An aspartate sits in the middle of this helical site, its negative charge surrounded by a tyrosine, a valine and a leucine. It belongs to the target, the U3 small nucleolar RNA-associated protein 6 homolog of Anisakis simplex.

Target sequence: MSEFVEESLEQLLPIFERLHTVELLNVKEVNEFIKRCRNHEYRLQKTVKDPHDFVLYAEYLRDVLELIRIRRNRLKYFNKHNEIDGSIKAKIADVYRRCTDRFQGRAEVWRKRLDYLKKENMSVRCSQAYFRALQVCNLSFTDLN

The starting design was a 74-residue minibinder: MKKSKEDLELDDAIAKMAYDILKEAYDNGDFGDTEEMNILREYFSESHLEFLQSLVEDGDKEEIEEIVRRILNQ

Co-folded model of the target and the binder:
Amino acid sequence: MSEFVEESLEQLLPIFERLHTVELLNVKEVNEFIKRCRNHEYRLQKTVKDPHDFVLYAEYLRDVLELIRIRRNRLKYFNKHNEIDGSIKAKIADVYRRCTDRFQGRAEVWRKRLDYLKKENMSVRCSQAYFRALQVCNLSFTDLN
Amino acid sequence: MKKSKEDLELDDAIAKMAYDILKEAYDNGDFGDTEEMNILREYFSESHLEFLQSLVEDGDKEEIEEIVRRILNQ
């Protein structure tokens, strides 16, 4: 059980120490970030899956990303966007993908995933998700836009 | 797209209220089912509130208010 959670966290492992090193988060905040991510991953591993748990995890990660964006402006640190911000964005997209993989007939989860991908201009992932949603959810172009 | 001036003023008022409620709850040690915390639950999901609660202990007031404004704009 815990091995699956640690494996799922691997997407973020490279940035935890980097966030502290570049002073975007202090040690307490990095430890809280790790703890919260681990707790969310445990919730996603429960036997009876709930799409709300995936949405809550994505929301948490989006909030952390916004905190990072605020601190970049205050500290005037604009380097390593692909490494740090990109890793968090990729993780958010993956959490939504895992949700739609599990709940393929739920239009509301597809809409949340697609809205996020559009907002973040992740066009390749967005196109792939659109085609997949049309295959499994029987939604119109208007429903997904 | 762009919120109106009135919408931005509302967001700012909500952000100030949220900080005040969260700080008072932290100082009293009670983030539970209080009347004030239940007001926040109408604006913020469980995940947003857990995140904000984690920040309020040591957090800068202006930073917390700014993150709230960004959450409201999501």
């Amino acid at each position: 059980m815990s091995e699956f959670v640690e494996e799922s966290l691997e997407q973020l492992l490279p940035i935890f120490e980097r966030l502290h090193t570049v002073e975007l988060l202090n040690v307490k905040e990095v430890n809280e970030f790790i703890k919260r991510c681990r707790n969310h991953e445990y919730r996603l591993q429960k036997t009876v899956k709930d799409p709300h748990d995936f949405v809550l995890y994505a929301e948490y990660l989006r909030d952390v990303l916004e905190l990072i964006r605020i601190r970049r402006n205050r500290l005037k640190y604009f380097n390593k966007h692909n490494e740090i911000d990109g890793s968090i964005k990729a993780k958010i997209a993956d959490v939504y993908r895992r949700c739609t993989d599990r709940f393929q007939g739920r239009a509301e989860v597809w809409r949340k995933r697609l809205d996020y991908l559009k907002k973040e201009n992740m066009s390749v992932r967005c196109s792939q998700a659109y085609f997949r949603a049309l295959q499994v959810c029987n939604l119109s172009f208007t429903d997904l836009n | 797209m762009k919120k109106s001036k009135e919408d931005l003023e509302l967001d700012d008022a909500i952000a100030k209220m949220a900080y005040d409620i969260l700080k008072e709850a932290y100082d009293n040690g009670d983030f539970g089912d209080t009347e004030e915390m239940n007001i926040l639950r109408e604006y913020f999901s469980e995940s947003h509130l857990e995140f904000l609660q984690s920040l309020v202990e040591d957090g800068d007031k202006e930073e917390i208010e700014e993150i709230v404004r960004r959450i409201l704009n999501q």

All structures and binding effects here were computed, and none has been tested experimentally.

In the starting model, the binder's third helix laid Phe51 against that aspartate, Asp63, and its target neighbours Tyr60, Val64 and Leu67. The fourth helix covered target Glu66 and Ile70, and salt bridges lined the edges.

## Serine 54 to glutamine

Given glutamine in place of serine 54, the binder was predicted to bind worse. Both side chains rested against target Glu32 from the third helix, so the longer one gained nothing. Elsewhere, binder Glu46 lost target Arg43 and Leu56, and binder Ile67 lost target Glu66.

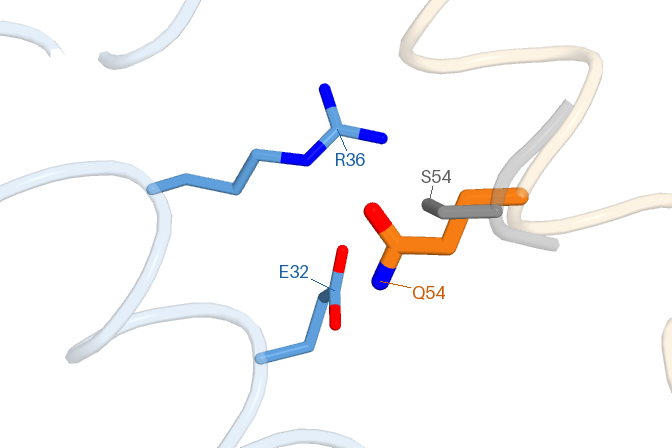
Serine 54 to glutamine, with the old side chain in gray, the new in orange, and target Glu32 and Arg36 in blue. In every panel, a dashed line is a polar contact in that particular model; the text goes by what most predictions agree on, which may be fewer bonds.

## Serine 54 to arginine

The serine 54 to arginine variant, modelled with the target, seemed a weaker binder. Arginine formed a salt bridge with target Glu32, and binder Leu55 reached target Leu67, but binder Glu46 lost its bridge to target Arg43. An exposed ion pair may not have repaid the cost of restraining a long side chain. Serine stayed.

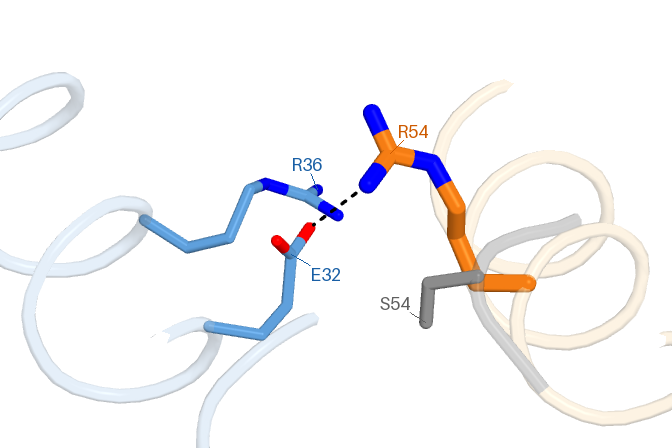
Serine 54 to arginine beside target Glu32 and Arg36.

## Glutamate 57 to arginine

Predicted affinity after changing glutamate 57 to arginine stood about level with that of the running best. This loop residue went from pairing with target Lys28 to placing a like charge beside it, and binder Glu46 again lost its contacts. Solvent and loop flexibility may have softened the reversal, which was not kept.

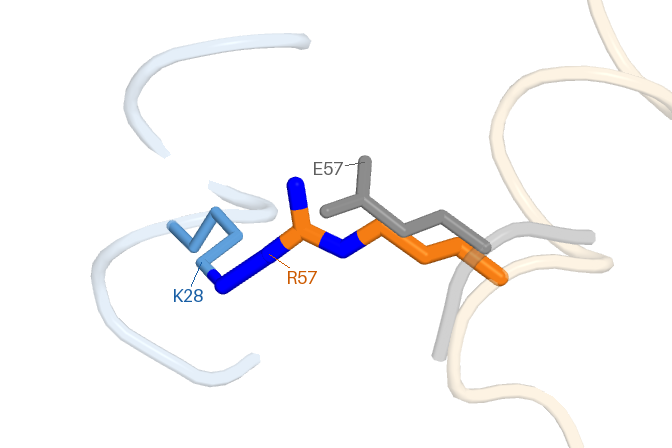
Glutamate 57 to arginine near target Lys28.

## Isoleucine 67 to leucine

When isoleucine 67 was changed to leucine, the modelled complex was tighter. Either residue on the fourth helix lay against target Glu66 and Ile70, but binder Leu55 now also met target Leu67. Moving the side chain's branch away from the backbone generally suits a helix, and may have let the surfaces settle together. This candidate became the running best.

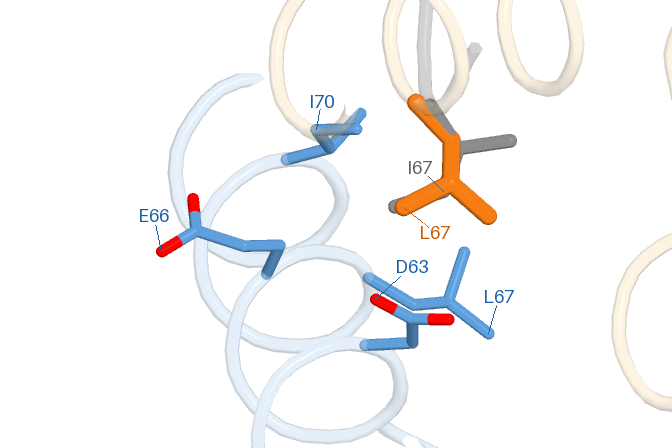
Isoleucine 67 to leucine among target Asp63, Glu66, Leu67 and Ile70.

## Glutamate 46 to lysine

With glutamate 46 changed to lysine, the binder was expected to bind much as before. Glutamate had leaned on target Leu56 from the start of the third helix, whereas lysine only grazed it. That peripheral contact apparently mattered little, and glutamate was retained.

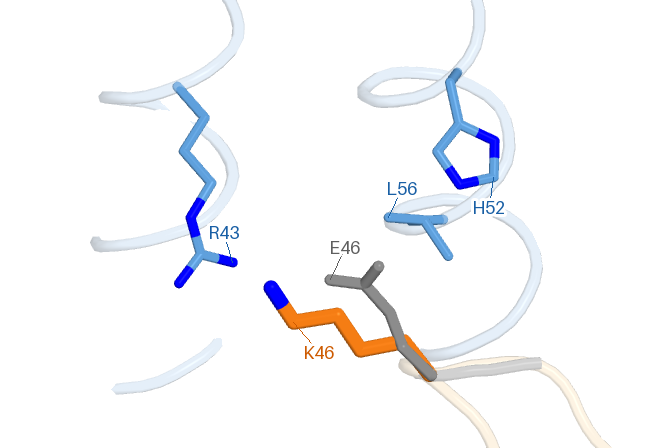
Glutamate 46 to lysine with target Arg43, His52 and Leu56.

## Histidine 48 to serine

Modelled in the complex, the histidine 48 to serine variant appeared to bind more strongly. Serine gave up histidine's packing against target Glu59 but preserved the hydrogen bond to target Asp63. Binder Leu67 also reached target Leu67, and binder Gln74 hydrogen-bonded to target Arg62. A smaller donor on the third helix perhaps allowed a closer fit. The substitution was carried forward.

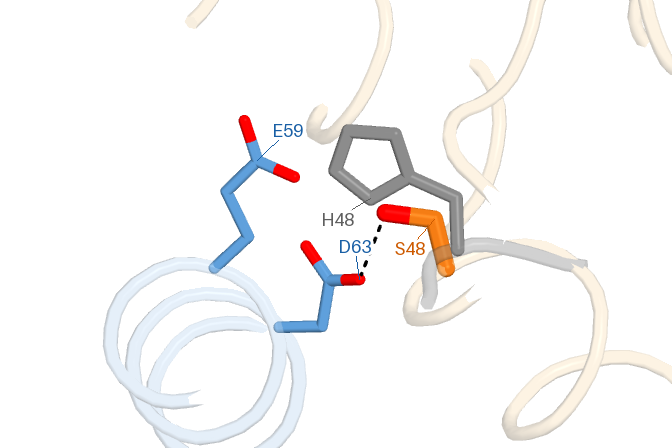
Histidine 48 to serine beside target Glu59 and Asp63.

## Aspartate 7 to glutamate

Computed affinity after changing aspartate 7 to glutamate roughly matched that of the running best. Neither residue made a lasting contact with the target from the first helix, and the charge was unchanged, so the interface probably felt little. Aspartate stayed.

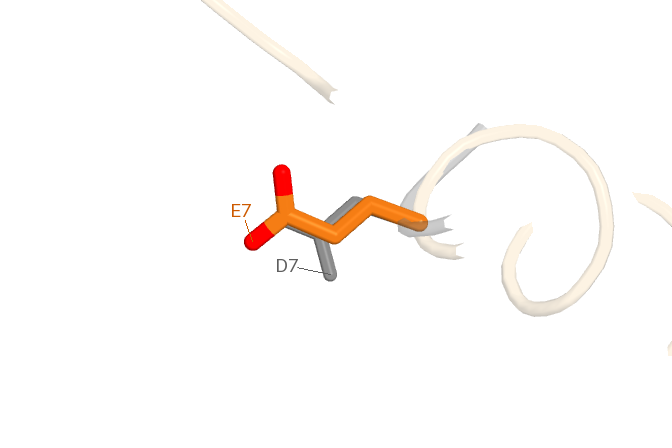
Aspartate 7 to glutamate, with no target residue near enough to draw.

## Leucine 67 to tryptophan

When leucine 67 became tryptophan, the predicted complex was far weaker. Tryptophan retained target Glu66, Leu67 and Ile70, and added packing on target Asp63 and a hydrogen bond to its backbone. Farther away, however, binder Ser47, Glu50 and Glu57 lost contacts with target Leu56, Arg36 and Lys28, respectively. The bulky ring may have levered the third helix out of position, and leucine was kept.

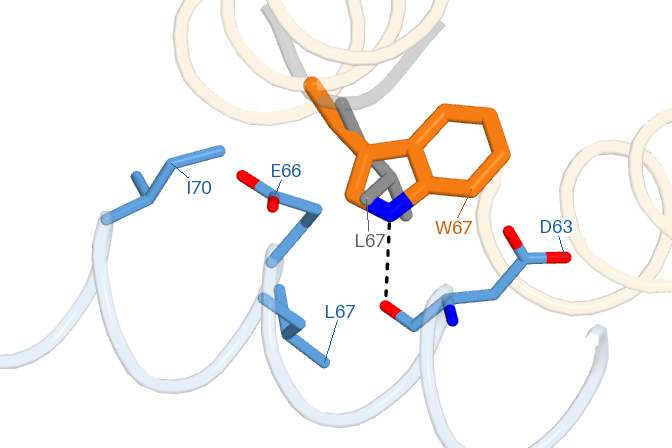
Leucine 67 to tryptophan among target Asp63, Glu66, Leu67 and Ile70.

## Glutamate 63 to phenylalanine

Given phenylalanine for glutamate 63, the binder was predicted to bind much worse. From the fourth helix, glutamate had formed salt bridges with target Arg71 and Arg74. The ring lay against target Leu67, Ile70 and Arg74 but offered no countercharge, a plausible reason for the drop. Binder Glu66 picked up target Arg74, while binder Leu55 and Gln74 lost target Leu67 and Arg62. The candidate was dropped.

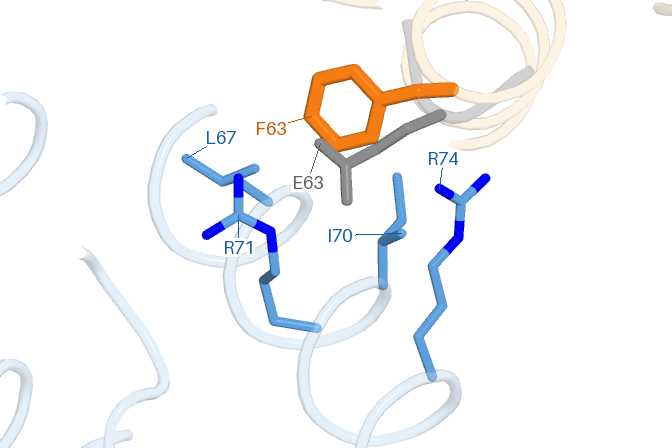
Glutamate 63 to phenylalanine with target Leu67, Ile70, Arg71 and Arg74.

## Isoleucine 71 to valine

The isoleucine 71 to valine variant seemed a weaker binder in the model. Both residues touched target Asp63 from late in the fourth helix, so the contacts alone did not explain the difference. Valine is one carbon smaller and may have filled the space less well. Isoleucine remained.

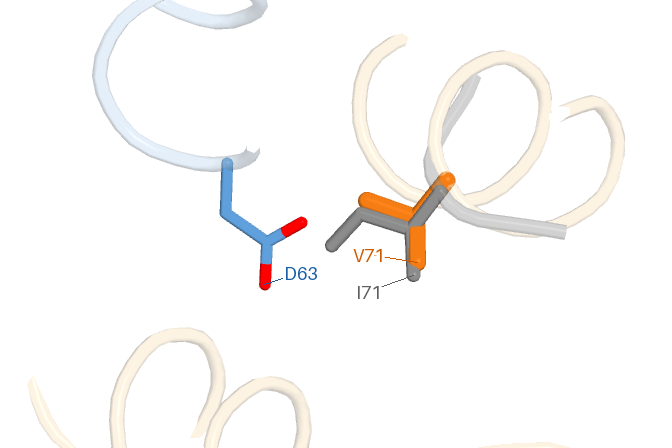
Isoleucine 71 to valine against target Asp63.

## Leucine 55 to phenylalanine

Predicted affinity after changing leucine 55 to phenylalanine fell far below that of the running best. The ring still met target Leu67 from the third helix, but binder Glu63 lost its packing against that same residue. This suggested crowding where the two binder helices shared a partner, and the substitution was discarded.

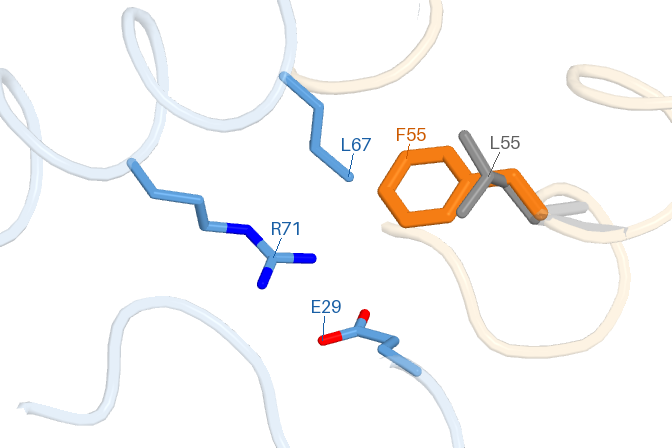
Leucine 55 to phenylalanine near target Glu29, Leu67 and Arg71.

## Phenylalanine 51 to tyrosine

When phenylalanine 51 was replaced by tyrosine, the modelled complex was much weaker. At the centre of the interface, the new ring kept target Tyr60, Asp63 and Val64 but lost target Leu67. The likelier problem was the added hydroxyl, which needs room and is costly to bury without a hydrogen-bond partner. The running best was unchanged.

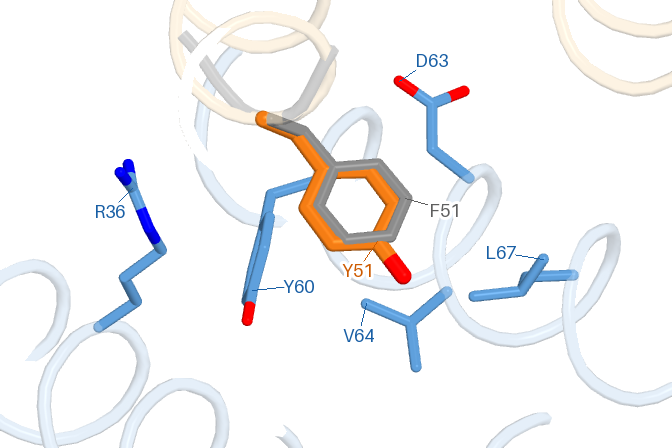
Phenylalanine 51 to tyrosine among target Arg36, Tyr60, Asp63, Val64 and Leu67.

## Phenylalanine 51 to leucine

With phenylalanine 51 changed to leucine, the binder was expected to bind better. Like tyrosine, leucine held target Tyr60, Asp63 and Val64 and let go of Leu67. Its neighbours adjusted: binder Ser47 gained packing against target Glu59 and Tyr60, and binder Glu50 against target Arg36, each giving up a hydrogen bond involving backbone. The smaller nonpolar side chain may have seated the third helix more snugly. This became the running best.

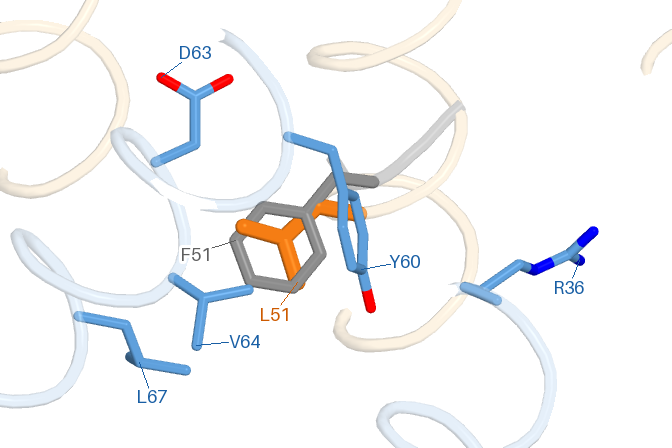
Phenylalanine 51 to leucine among target Arg36, Tyr60, Asp63, Val64 and Leu67.

## Serine 47 to asparagine

The modelled serine 47 to asparagine variant appeared a far weaker binder. Asparagine preserved the hydrogen bond to the backbone of target Leu56 and the packing against Leu56 and Tyr60, but lost target Glu59. Binder Ser45 also lost Glu59, and binder Glu46 parted from target Arg43 and Leu56. The extra bulk probably lifted this end of the third helix. Serine was retained.

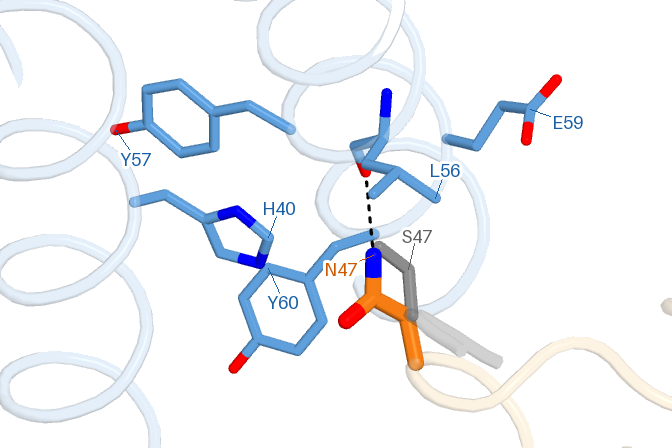
Serine 47 to asparagine with target His40, Leu56, Tyr57, Glu59 and Tyr60.

## Glutamine 74 to methionine

Computed affinity after changing glutamine 74 to methionine stayed about level with that of the running best. The binder's terminal residue exchanged hydrogen bonds to target Arg62 and Asp63 for packing against target Arg62 and Glu66. Either the trade was even or a mobile chain end contributed little. Glutamine stayed.

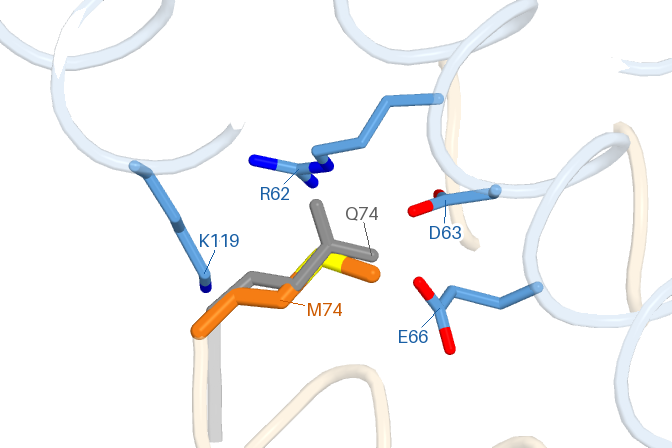
Glutamine 74 to methionine near target Arg62, Asp63, Glu66 and Lys119.

## Leucine 51 to isoleucine

When leucine 51 became isoleucine, the predicted complex was weaker. Isoleucine kept target Asp63 and Val64 but touched target Leu67 instead of Tyr60, and binder Glu50 lost Tyr60 too. The isomers are the same size, so shape was the probable cause, with leucine better able to reach the tyrosine. Leucine was kept.

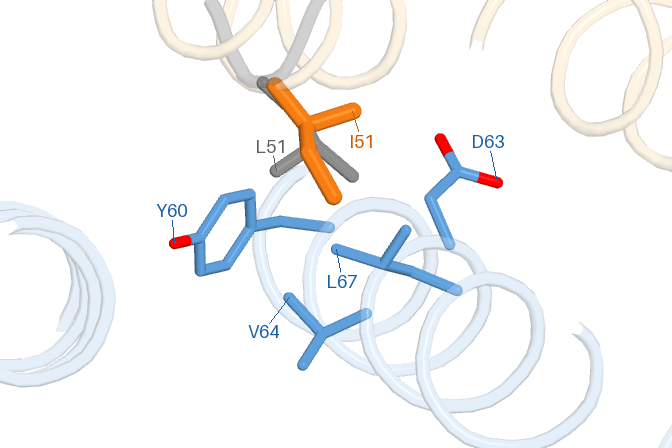
Leucine 51 to isoleucine among target Tyr60, Asp63, Val64 and Leu67.

## Leucine 67 to glycine

Given glycine in place of leucine 67, the binder was predicted to bind far worse. The variant could not be placed reliably on the target, so its contacts were unknown. Glycine removed the side chain that had covered target Glu66, Leu67 and Ile70, and may also have destabilized the fourth helix. It was not adopted.

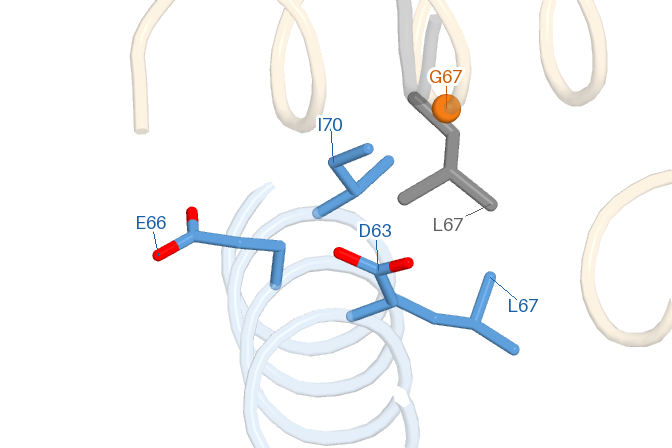
Leucine 67 to glycine, laid onto the earlier design's pose, with target Asp63, Glu66, Leu67 and Ile70.

## Glutamate 50 to alanine

The glutamate 50 to alanine variant, modelled with the target, seemed about the same as a binder. From the third helix, glutamate had lain against target Arg36 and Tyr60, with a salt bridge to Arg36 and a hydrogen bond to target His40. Alanine merely brushed Arg36. The contacts did not explain this tolerance, though alanine's preference for helices may have compensated. Glutamate remained.

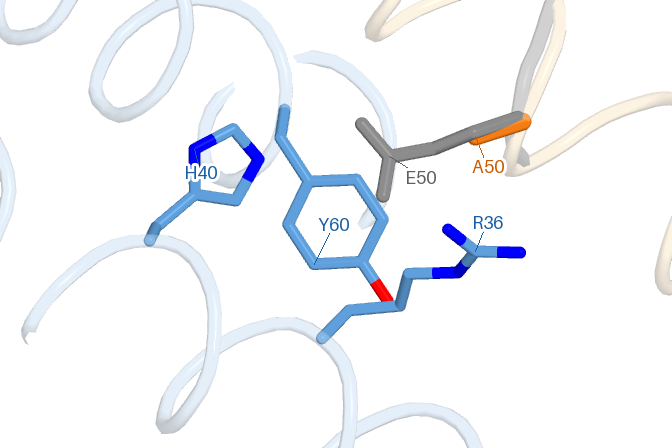
Glutamate 50 to alanine beside target Arg36, His40 and Tyr60.

## What the target wants

The best design combined isoleucine 67 to leucine, histidine 48 to serine and phenylalanine 51 to leucine. It had a confidently modelled interface and was predicted to bind far better than the start.

Final sequence: MKKSKEDLELDDAIAKMAYDILKEAYDNGDFGDTEEMNILREYFSESSLELLQSLVEDGDKEEIEELVRRILNQ

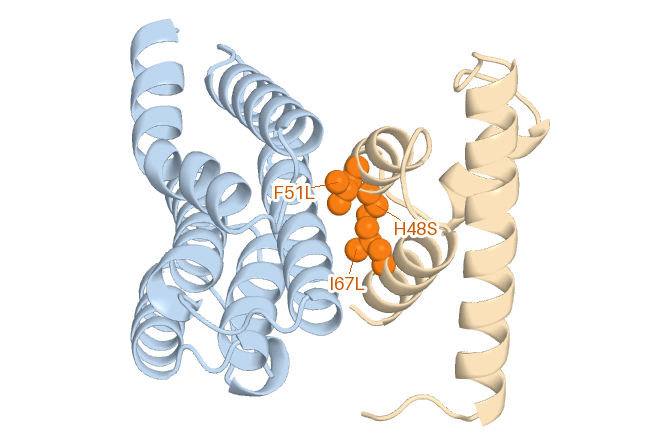
The whole final complex, with the target in pale blue, the binder in pale orange and the substituted side chains as orange spheres.

The predictions favored a core of medium-sized nonpolar side chains. Binder Leu51 covered target Tyr60, Asp63 and Val64, binder Leu55 met target Leu67, binder Leu67 spanned target Glu66, Leu67 and Ile70, and binder Ile71 rested on target Asp63. Beside that core they favored small hydrogen-bond donors, with binder Ser47 facing the backbone of target Leu56 and binder Ser48 facing target Asp63. They also favored an acidic residue at binder position 63, opposite target Arg71 and Arg74. Binder positions 46, 50, 57 and 74 each tolerated the one substitution tried.

The changes to avoid, by these predictions, were aromatic replacements at binder positions 55, 63 and 67, tyrosine or isoleucine at 51, longer side chains at 47 and 54, and trimming 67 to glycine or 71 to valine. Across the core, the models favored a well-fitting shape over added bulk.